Designing a minibinder for bacterial GlcG

Our target is the bacterial protein GlcG, with this sequence: MPEVTLKQSEIIIDAILARGRELDCRPLSVAVTDPGARVKAFKKDDGSAMMRFEMAMGKAHAALALGRSSSLVRERTEARPLFMNYLIDASGGRIFPEGGGRLIRDERGEVIGAVGVTGDTEARDEELAAHGIRAAGLKTDEDCAALGKHVRLKN

Our starting binder has 88 residues: SDEDDAAMLFYLRFALRVKQRMDAGLDDEYDEDGKDYEDVTLNLVYIAAYIFLSAGKGSIEDLLKRAAEVGFTPEDLEKMRKRIERLQ

Backbone model:
């Protein structure tokens, strides 16, 4: 079954942390999940606040559940809070609807896992997630759309 | 049955709850293509299928039997099969 490997997960995480340090970001935490929303790898940089594992996992889970980046999930939550409140509750609180979560895709557009980044702004966290995915030779939603694959790019 | 069975059933029941909200017509005026609930439902089924298959619990057909027992219709099962077939 197609899934992100541990080696790919380490490349993703290490690229994100290194890029965050280059950009002088606040301390980052990064999780990679398999397609079953279970942790594959996680790193928390020094100086990170509490709850960072839960937040990173929750952003990745948001992407897996809604099939889009977690910034789009946040926009949906702002537009349709009753729908999203129901969905978050039904998930048992597993969905964290803030930017920084992205699907990891292979060249065919298949979801093979997800990344969650937390620690800086939502916009920075999402760009870092994309950087890490690409550093591992894998695809984001936008990369797959540019290859003509059908992916969700709106809330 | 194990922790994997419990996790798989959690996501199948979660998916069914989302589908039931769609079937009741709740919140559908927001979804421009009318299919966002269906997409979320199928995403959750994909998570359940990954857990079930990766744990060696059976085939896609065994998973679909479990989904039917939870309450999914034959029409739902065909959409689910198409969504999850890439996992094999």
């Amino acid at each position: 079954m197609p899934e992100v490997t541990l080696k790919q997960s380490e490349i993703i995480i290490d690229a994100i942390l290194a890029r965050g340090r280059e950009l002088d970001c606040r301390p980052l935490s990064v999780a990679v999940t398999d397609p079953g929303a279970r942790v594959k790898a996680f790193k928390k940089d020094d100086g990170s606040a509490m709850m960072r594992f839960e937040m990173a996992m929750g952003k990745a889970h948001a992407a897996l559940a809604l099939g889009r980046s977690s910034s789009l999930v946040r926009e949906r939550t702002e537009a349709r809070p009753l729908f999203m409140n129901y969905l978050i509750d039904a998930s048992g609180g597993r969905i964290f609807p803030e930017g920084g979560g992205r699907l990891i895709r292979d060249e065919r557009g298949e979801v093979i896992g997800a990344v969650g980044v937390t620690g800086d702004t939502e916009a920075r966290d999402e760009e870092l997630a994309a950087h890490g995915i690409r550093a591992a030779g894998l695809k984001t939603d936008e990369d797959c759309a540019a290859l003509g694959k059908h992916v969700r790019l709106k809330n | 049955s194990d922790e994997d069975d419990a996790a798989m059933l959690f996501y199948l029941r979660f998916a069914l709850r989302v589908k039931q909200r769609m079937d009741a017509g709740l919140d559908d005026e927001y979804d421009e293509d009318g299919k966002d609930y269906e997409d979320v439902t199928l995403n959750l089924v994909y998570i359940a299928a990954y857990i079930f298959l990766s744990a060696g619990k059976g085939s896609i057909e065994d998973l679909l039997k479990r989904a039917a027992e939870v309450g999914f219709t034959p029409e739902d099962l065909e959409k689910m099969r198409k969504r999850i077939e890439r996992l094999q």

The binder meets the site mainly through its first two helices. GlcG offers them a hydrophobic patch around Phe83 and Leu87, small residues such as Gly36 and Ala65, and a basic rim that includes Arg68, Arg76 and Arg152. Nothing here is measured: both structures and binding effects are computed predictions.

At each step, a script makes swaps in the parent, the best design so far. Swapped residues always belong to the binder, and the partners they touch belong to the target.

We begin with E29V, D39G and L53R. Glu29 and Asp39 only graze Arg80 and Arg152, respectively, while Leu53 rests on Met1. Predicted binding is about the same, so the parent stays. Val29 settles against Arg80 and Arg53 still reaches Met1, but binder Tyr46 loses its hydrogen bonds, so gains and losses may cancel.

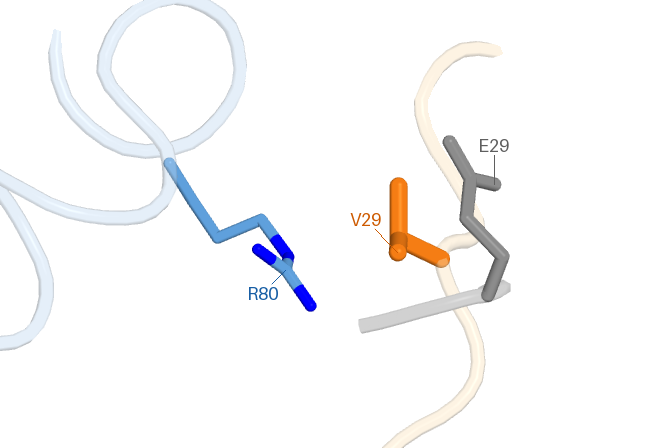
E29V beside target Arg80, with the old side chain gray, the new one orange and target residues blue. In every panel, a dashed line is a polar contact in that particular model; some don't hold up in repeat predictions, and the text doesn't count them.

Next come Y37E and Y46R. Tyr37 lies against Phe83, and Tyr46 hydrogen-bonds to Glu110 and the Val111 backbone. Predicted binding is stronger, and both swaps carry forward. Glu37 forms a salt bridge with Arg105, although acidic Glu110 is close, and Arg46 bonds to the Leu64 backbone while touching Val111. Either new polar contact could contribute.

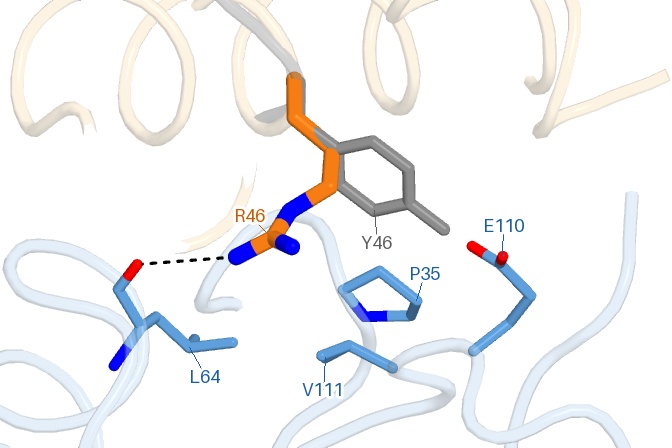
Y46R with target Leu64, Glu110 and Val111.

Now consider R17K, D31P and I47L. Arg17 engages Tyr86, Asp89 and Ala90, Asp31 brushes Lys154, and Ile47 covers Gly36 and Leu64. This gives much weaker predicted binding. Leu47 keeps the same partners, but the shorter Lys17 gives up a hydrogen bond and a salt bridge, a plausible source of the loss.

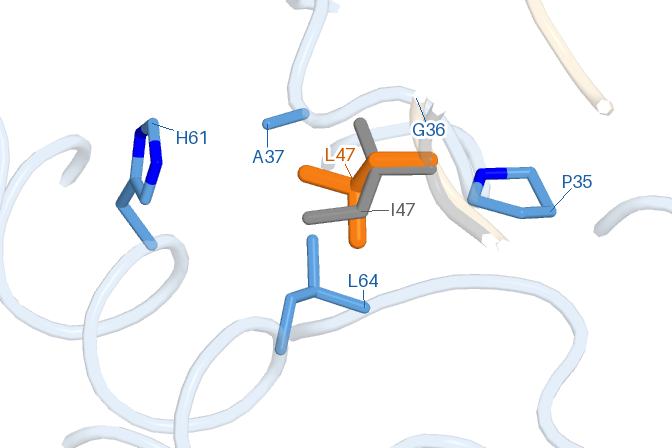
I47L beside target Gly36 and Leu64.

Step four makes E37S, V40L and I47W. Glu37 pairs with Arg105, Val40 touches Leu66 and Leu87, and Ile47 sits over Gly36 and Leu64. Predicted binding is far weaker, and the binder cannot be placed reliably. Tryptophan may be too bulky here, but we have no dependable contacts to check.

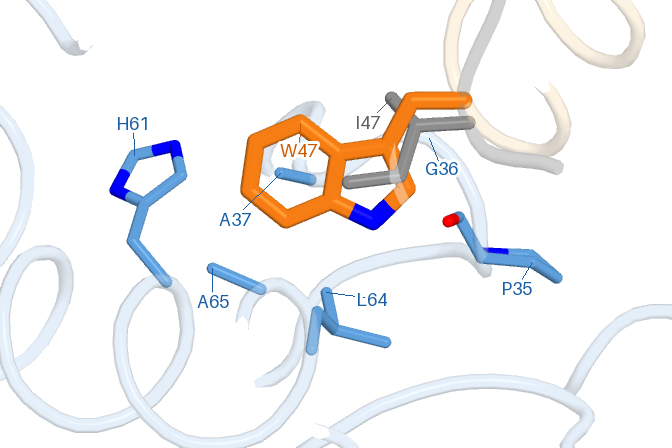
I47W with target Gly36, Leu64 and Ala65.

What about Y50F with S54F? Tyr50 spans Met1, Glu3 and Asp34 through Gly36, hydrogen-bonding to Glu3, while Ser54 just reaches Met1. The pair weakens predicted binding. Phe50 keeps the packing without the hydrogen bond. Phe54 presses on Met1 as binder Leu53 loses that contact, which suggests crowding.

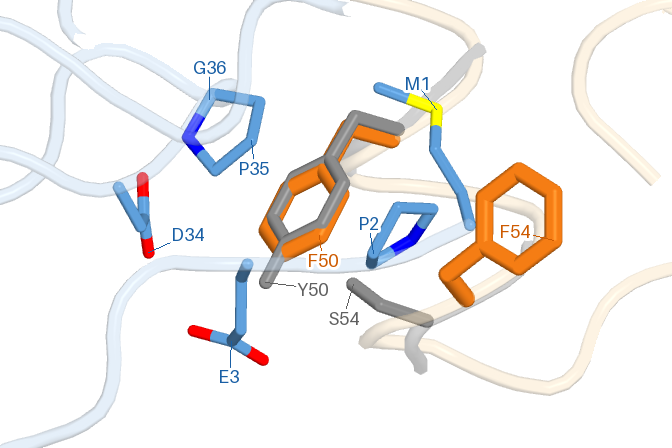
Y50F and S54F with target Met1, Glu3 and Pro35.

Step six combines F10Y, F14A and E38D. Phe10 rests on Ser91 and Arg94, Phe14 on Leu87, Ala90 and Ser91, and Glu38 on Arg152. Predicted binding becomes much weaker. Tyr10 finds backbone hydrogen bonds and Asp38 a salt bridge, yet Ala14 reaches only Ala90. The polar gains probably cannot repay the lost hydrophobic packing.

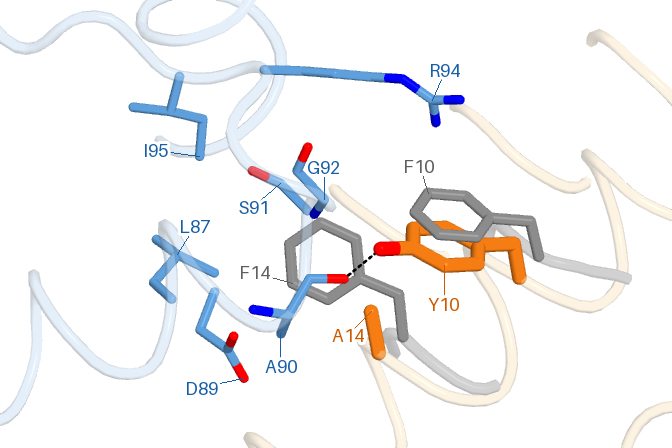
F10Y and F14A with target Leu87, Ala90, Ser91 and Arg94.

Then F14A is paired with N43D, replacing that same ring and an asparagine bonded to the Ala65 backbone. Again, predicted binding is far weaker. Ala14 keeps only Ala90, while Asp43 turns to Gly67 and Arg152. The shared alanine is a natural suspect, though neither step isolates it.

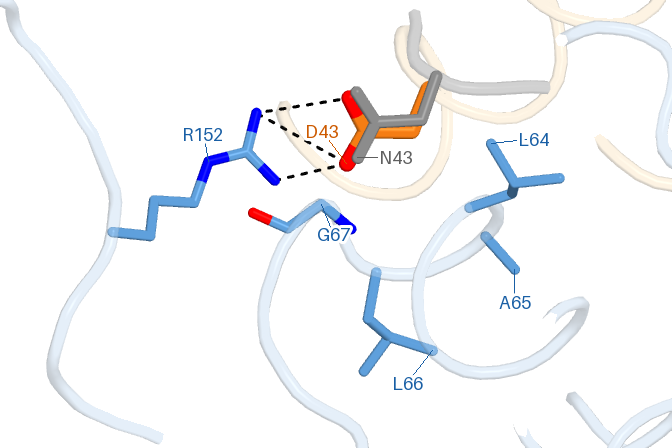
N43D near target Ala65, Gly67 and Arg152.

Step eight brings Y11N, Y50F and L63F. Tyr11 hydrogen-bonds to His61 and Tyr50 to Glu3, while Leu63 has no lasting partner. We get stronger predicted binding, and all three enter the parent. Asn11 skims His61, Phe50 retains its packing, and Phe63 stays off the target. The benefit may be indirect, since binder Phe14 gains Ile95 and binder Glu29 gains Pro81 and Leu82. The Tyr50 hydroxyl appears dispensable.

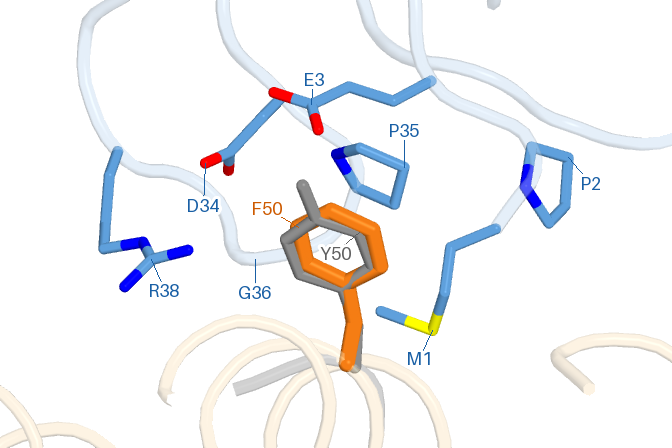
Y50F with target Glu3, Asp34, Pro35 and Gly36.

On this parent we try Y30D, D36E and E37Y. Tyr30 grazes Ala79 and Arg80, Asp36 pairs with Arg68, Arg76 and Arg80, and Glu37 now meets Arg80 and Phe83. Predicted binding hardly moves, and the parent stands. Glu36 trades Arg80 for Arg152, and Tyr37 keeps Phe83. The basic rim seems to accept alternative sets of salt bridges.

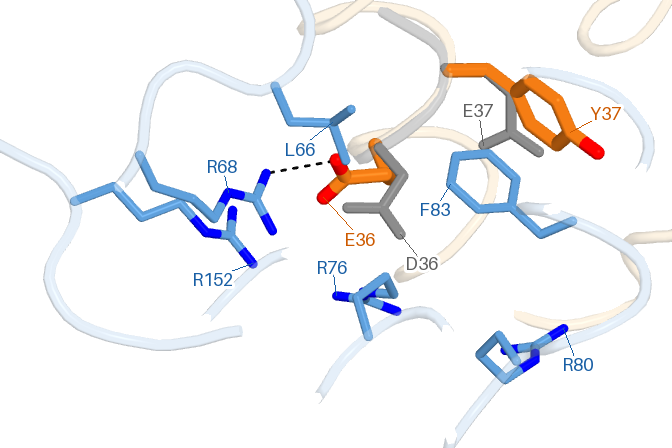
D36E and E37Y with target Arg68, Arg76, Phe83 and Arg152.

Step ten joins E37Y to I47M. Glu37 contacts Arg80 and Phe83, and Ile47 contacts Gly36 and Leu64. With predicted binding essentially level, neither is kept. Tyr37 holds Phe83 without the salt bridge, and Met47 adds Ala65, so a flexible hydrophobic chain appears acceptable there.

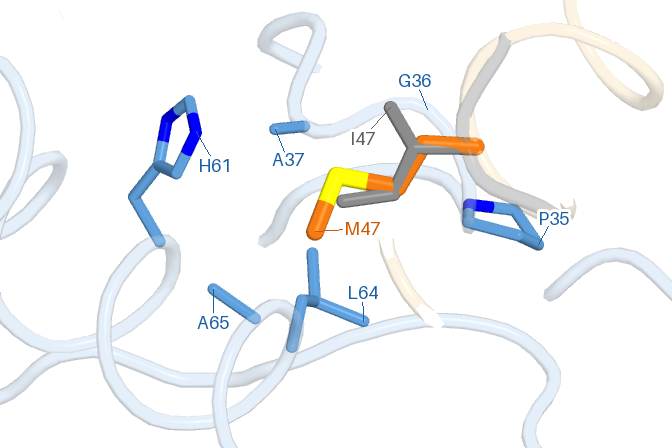
I47M beside target Gly36, Leu64 and Ala65.

Now take E37K, L53G and L87S. Glu37 has those same partners, while the binder's Leu53 and Leu87 lean on Met1 and Pro2, respectively. Predicted binding is much weaker. Ser87 bonds to Glu110, but Lys37 and Gly53 lose steady contact. Lysine probably suits the basic rim poorly, and glycine may loosen the helix.

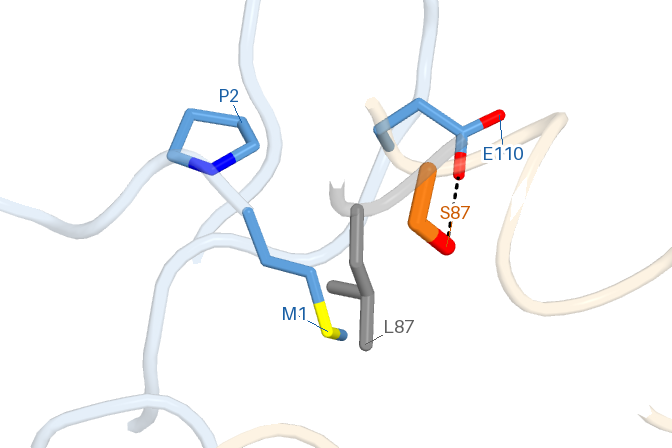
Binder L87S near target Met1, Pro2 and Glu110.

Step twelve makes F14L, D36E and E37N. Phe14 covers Leu87, Ala90, Ser91 and Ile95, Asp36 pairs with the rim arginines, and Glu37 meets Arg80 and Phe83. Predicted binding comes out stronger, giving us a new parent. Leu14 keeps all but Ile95, Glu36 bridges Arg68 and Arg152, and Asn37 lies on Phe83. Leucine seems large enough for this patch, although no single swap can claim the gain.

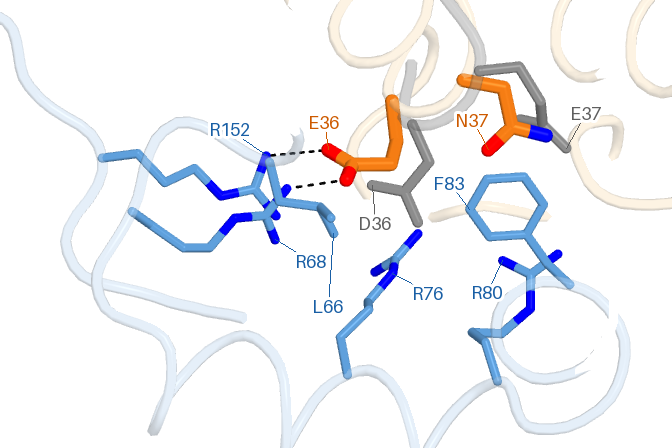
D36E and E37N with target Arg68, Phe83 and Arg152.

Next are V18L and L53E, where Val18 touches Phe83 and Leu53 touches Met1. The result is far weaker predicted binding, with no trustworthy model of the complex. Added bulk at 18 or negative charge at 53 could be responsible, but contacts cannot tell us.

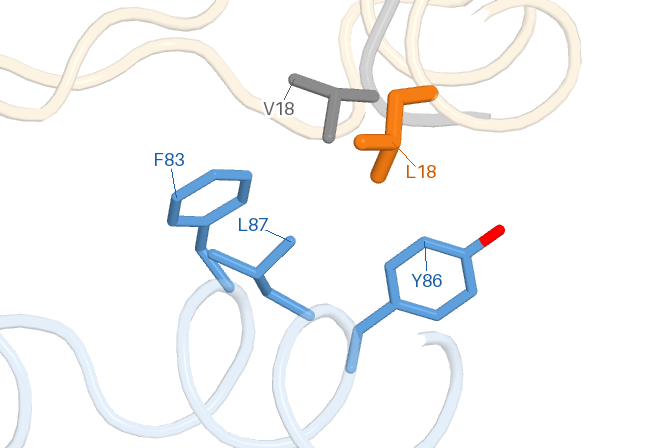
V18L, overlaid on the parent's pose, with target Phe83, Tyr86 and Leu87.

Step fourteen introduces F10K, L14Q and L87H. Phe10 and Leu14 share the patch around Ser91, and binder Leu87 brushes Met1. Predicted binding weakens sharply. Gln14 and His87 both make hydrogen bonds, but Lys10 sits near positively charged Arg94. Repulsion and lost hydrophobic cover likely outweigh those bonds.

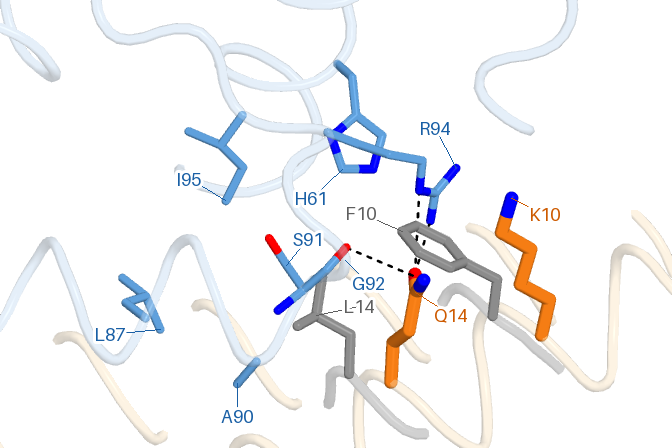
L14Q and F10K with target Leu87, Ser91 and Arg94.

Then come F10R, E36R and R46K. Phe10 lies on Ser91 and Arg94, Glu36 pairs with Arg68 and Arg152, and Arg46 bonds to the Val111 backbone. Here predicted binding is weaker. Arg10 faces Arg94, Arg36 disengages, and Lys46 loses the hydrogen bond. Bringing positive charge toward target arginines is a likely cost.

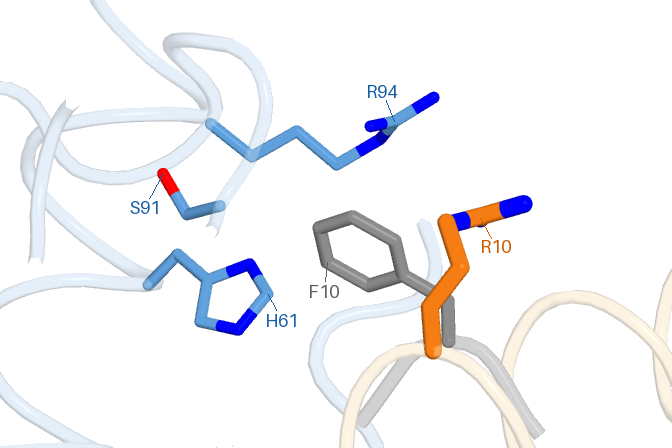
F10R near target His61, Ser91 and Arg94.

In step sixteen, D27W replaces an aspartate touching Phe83, and S54E replaces a serine now bonded to Arg38. Weaker predicted binding follows. Trp27 adds contact with Tyr86, but Glu54 lands near acidic Glu3 and Asp34, where repulsion may override that packing.

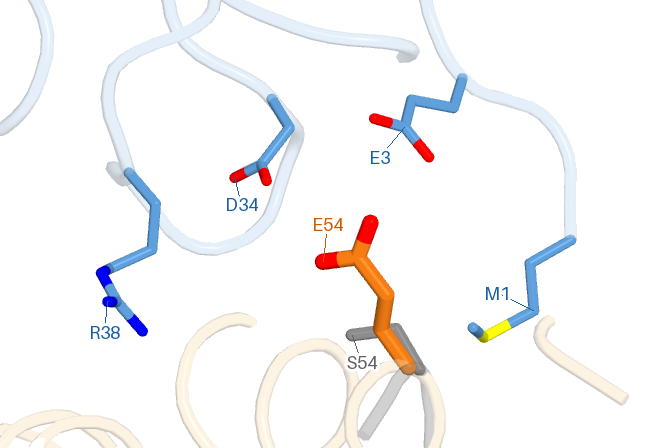
S54E with target Met1, Glu3, Asp34 and Arg38.

Consider F10Y, N43D and S54F together. Phe10 contacts Ser91 and Arg94, Asn43 bonds to Ala65, and Ser54 bonds to Arg38. Predicted binding is far weaker, and no reliable arrangement emerges to explain why. Each swap has already appeared in a losing combination, so any could contribute.

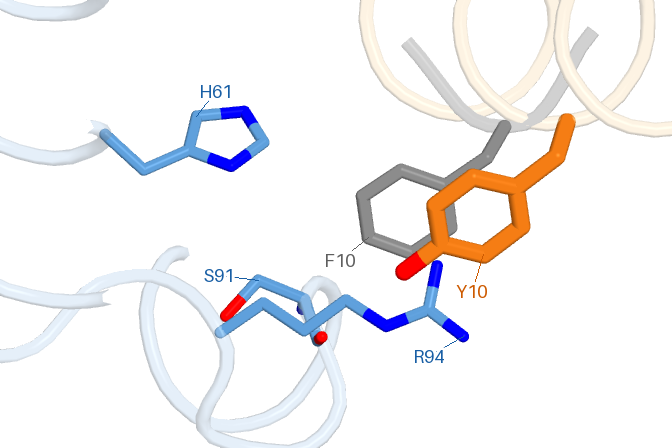
F10Y, overlaid on the parent's pose, with target His61, Ser91 and Arg94.

Step eighteen makes N11M, L14P and R21K. Asn11 bonds to His61, Leu14 covers Leu87, Ala90 and Ser91, and Arg21 lies across Phe83 and Tyr86. We see much weaker predicted binding. Met11 touches His61 without bonding, Lys21 loses Phe83, and Pro14 keeps only Ala90. Proline probably also disturbs the first helix.

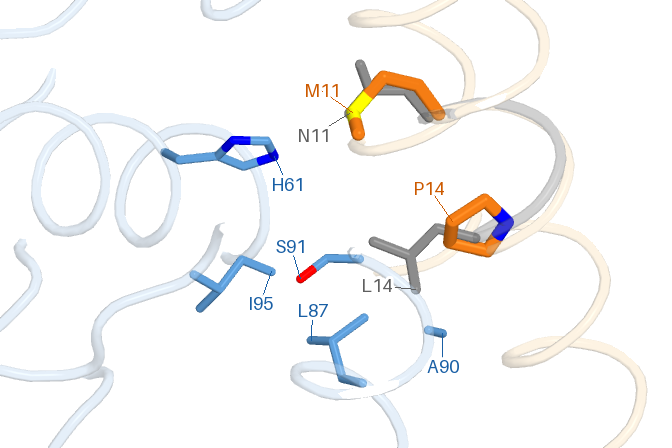
L14P and N11M with target His61, Leu87 and Ala90.

The best design is therefore the one from step twelve, with far stronger predicted binding than the start. It carries Y11N, F14L, D36E, Y37N, Y46R, Y50F and L63F.

Its sequence is: SDEDDAAMLFNLRLALRVKQRMDAGLDDEYDEDGKENEDVTLNLVRIAAFIFLSAGKGSIEDFLKRAAEVGFTPEDLEKMRKRIERLQ

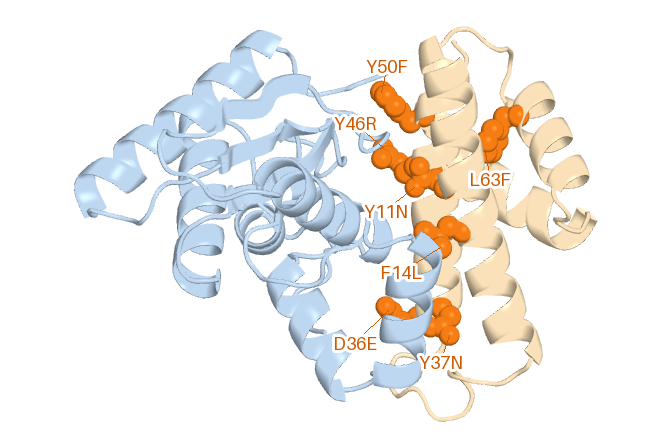
The final complex, with the target pale blue, the binder pale orange and side chains changed from the start as orange spheres.

So what does GlcG want? Because the swaps came in groups, these preferences are inferences. On the binder's first helix, the predictions favor hydrophobic cover around target Leu87 and Ser91, with phenylalanine at 10 and leucine or phenylalanine at 14. On the second, they favor an acid at 36 facing the basic rim, with Asn43 and Arg46 available to bond to the target backbone. Binder position 47 suits isoleucine or methionine, and 50 suits an aromatic ring over target Pro35 and Gly36, with no hydroxyl required. Binder position 37 is more forgiving, accepting asparagine, glutamate or tyrosine.

The predictions argue against positive charge at binder positions 10, 36 and 37, against alanine, glutamine or proline at 14, and against aspartate at 43 or tryptophan at 47. Near the target's N terminus, they favor keeping binder Leu53 and a small Ser54, and avoiding glutamate at either.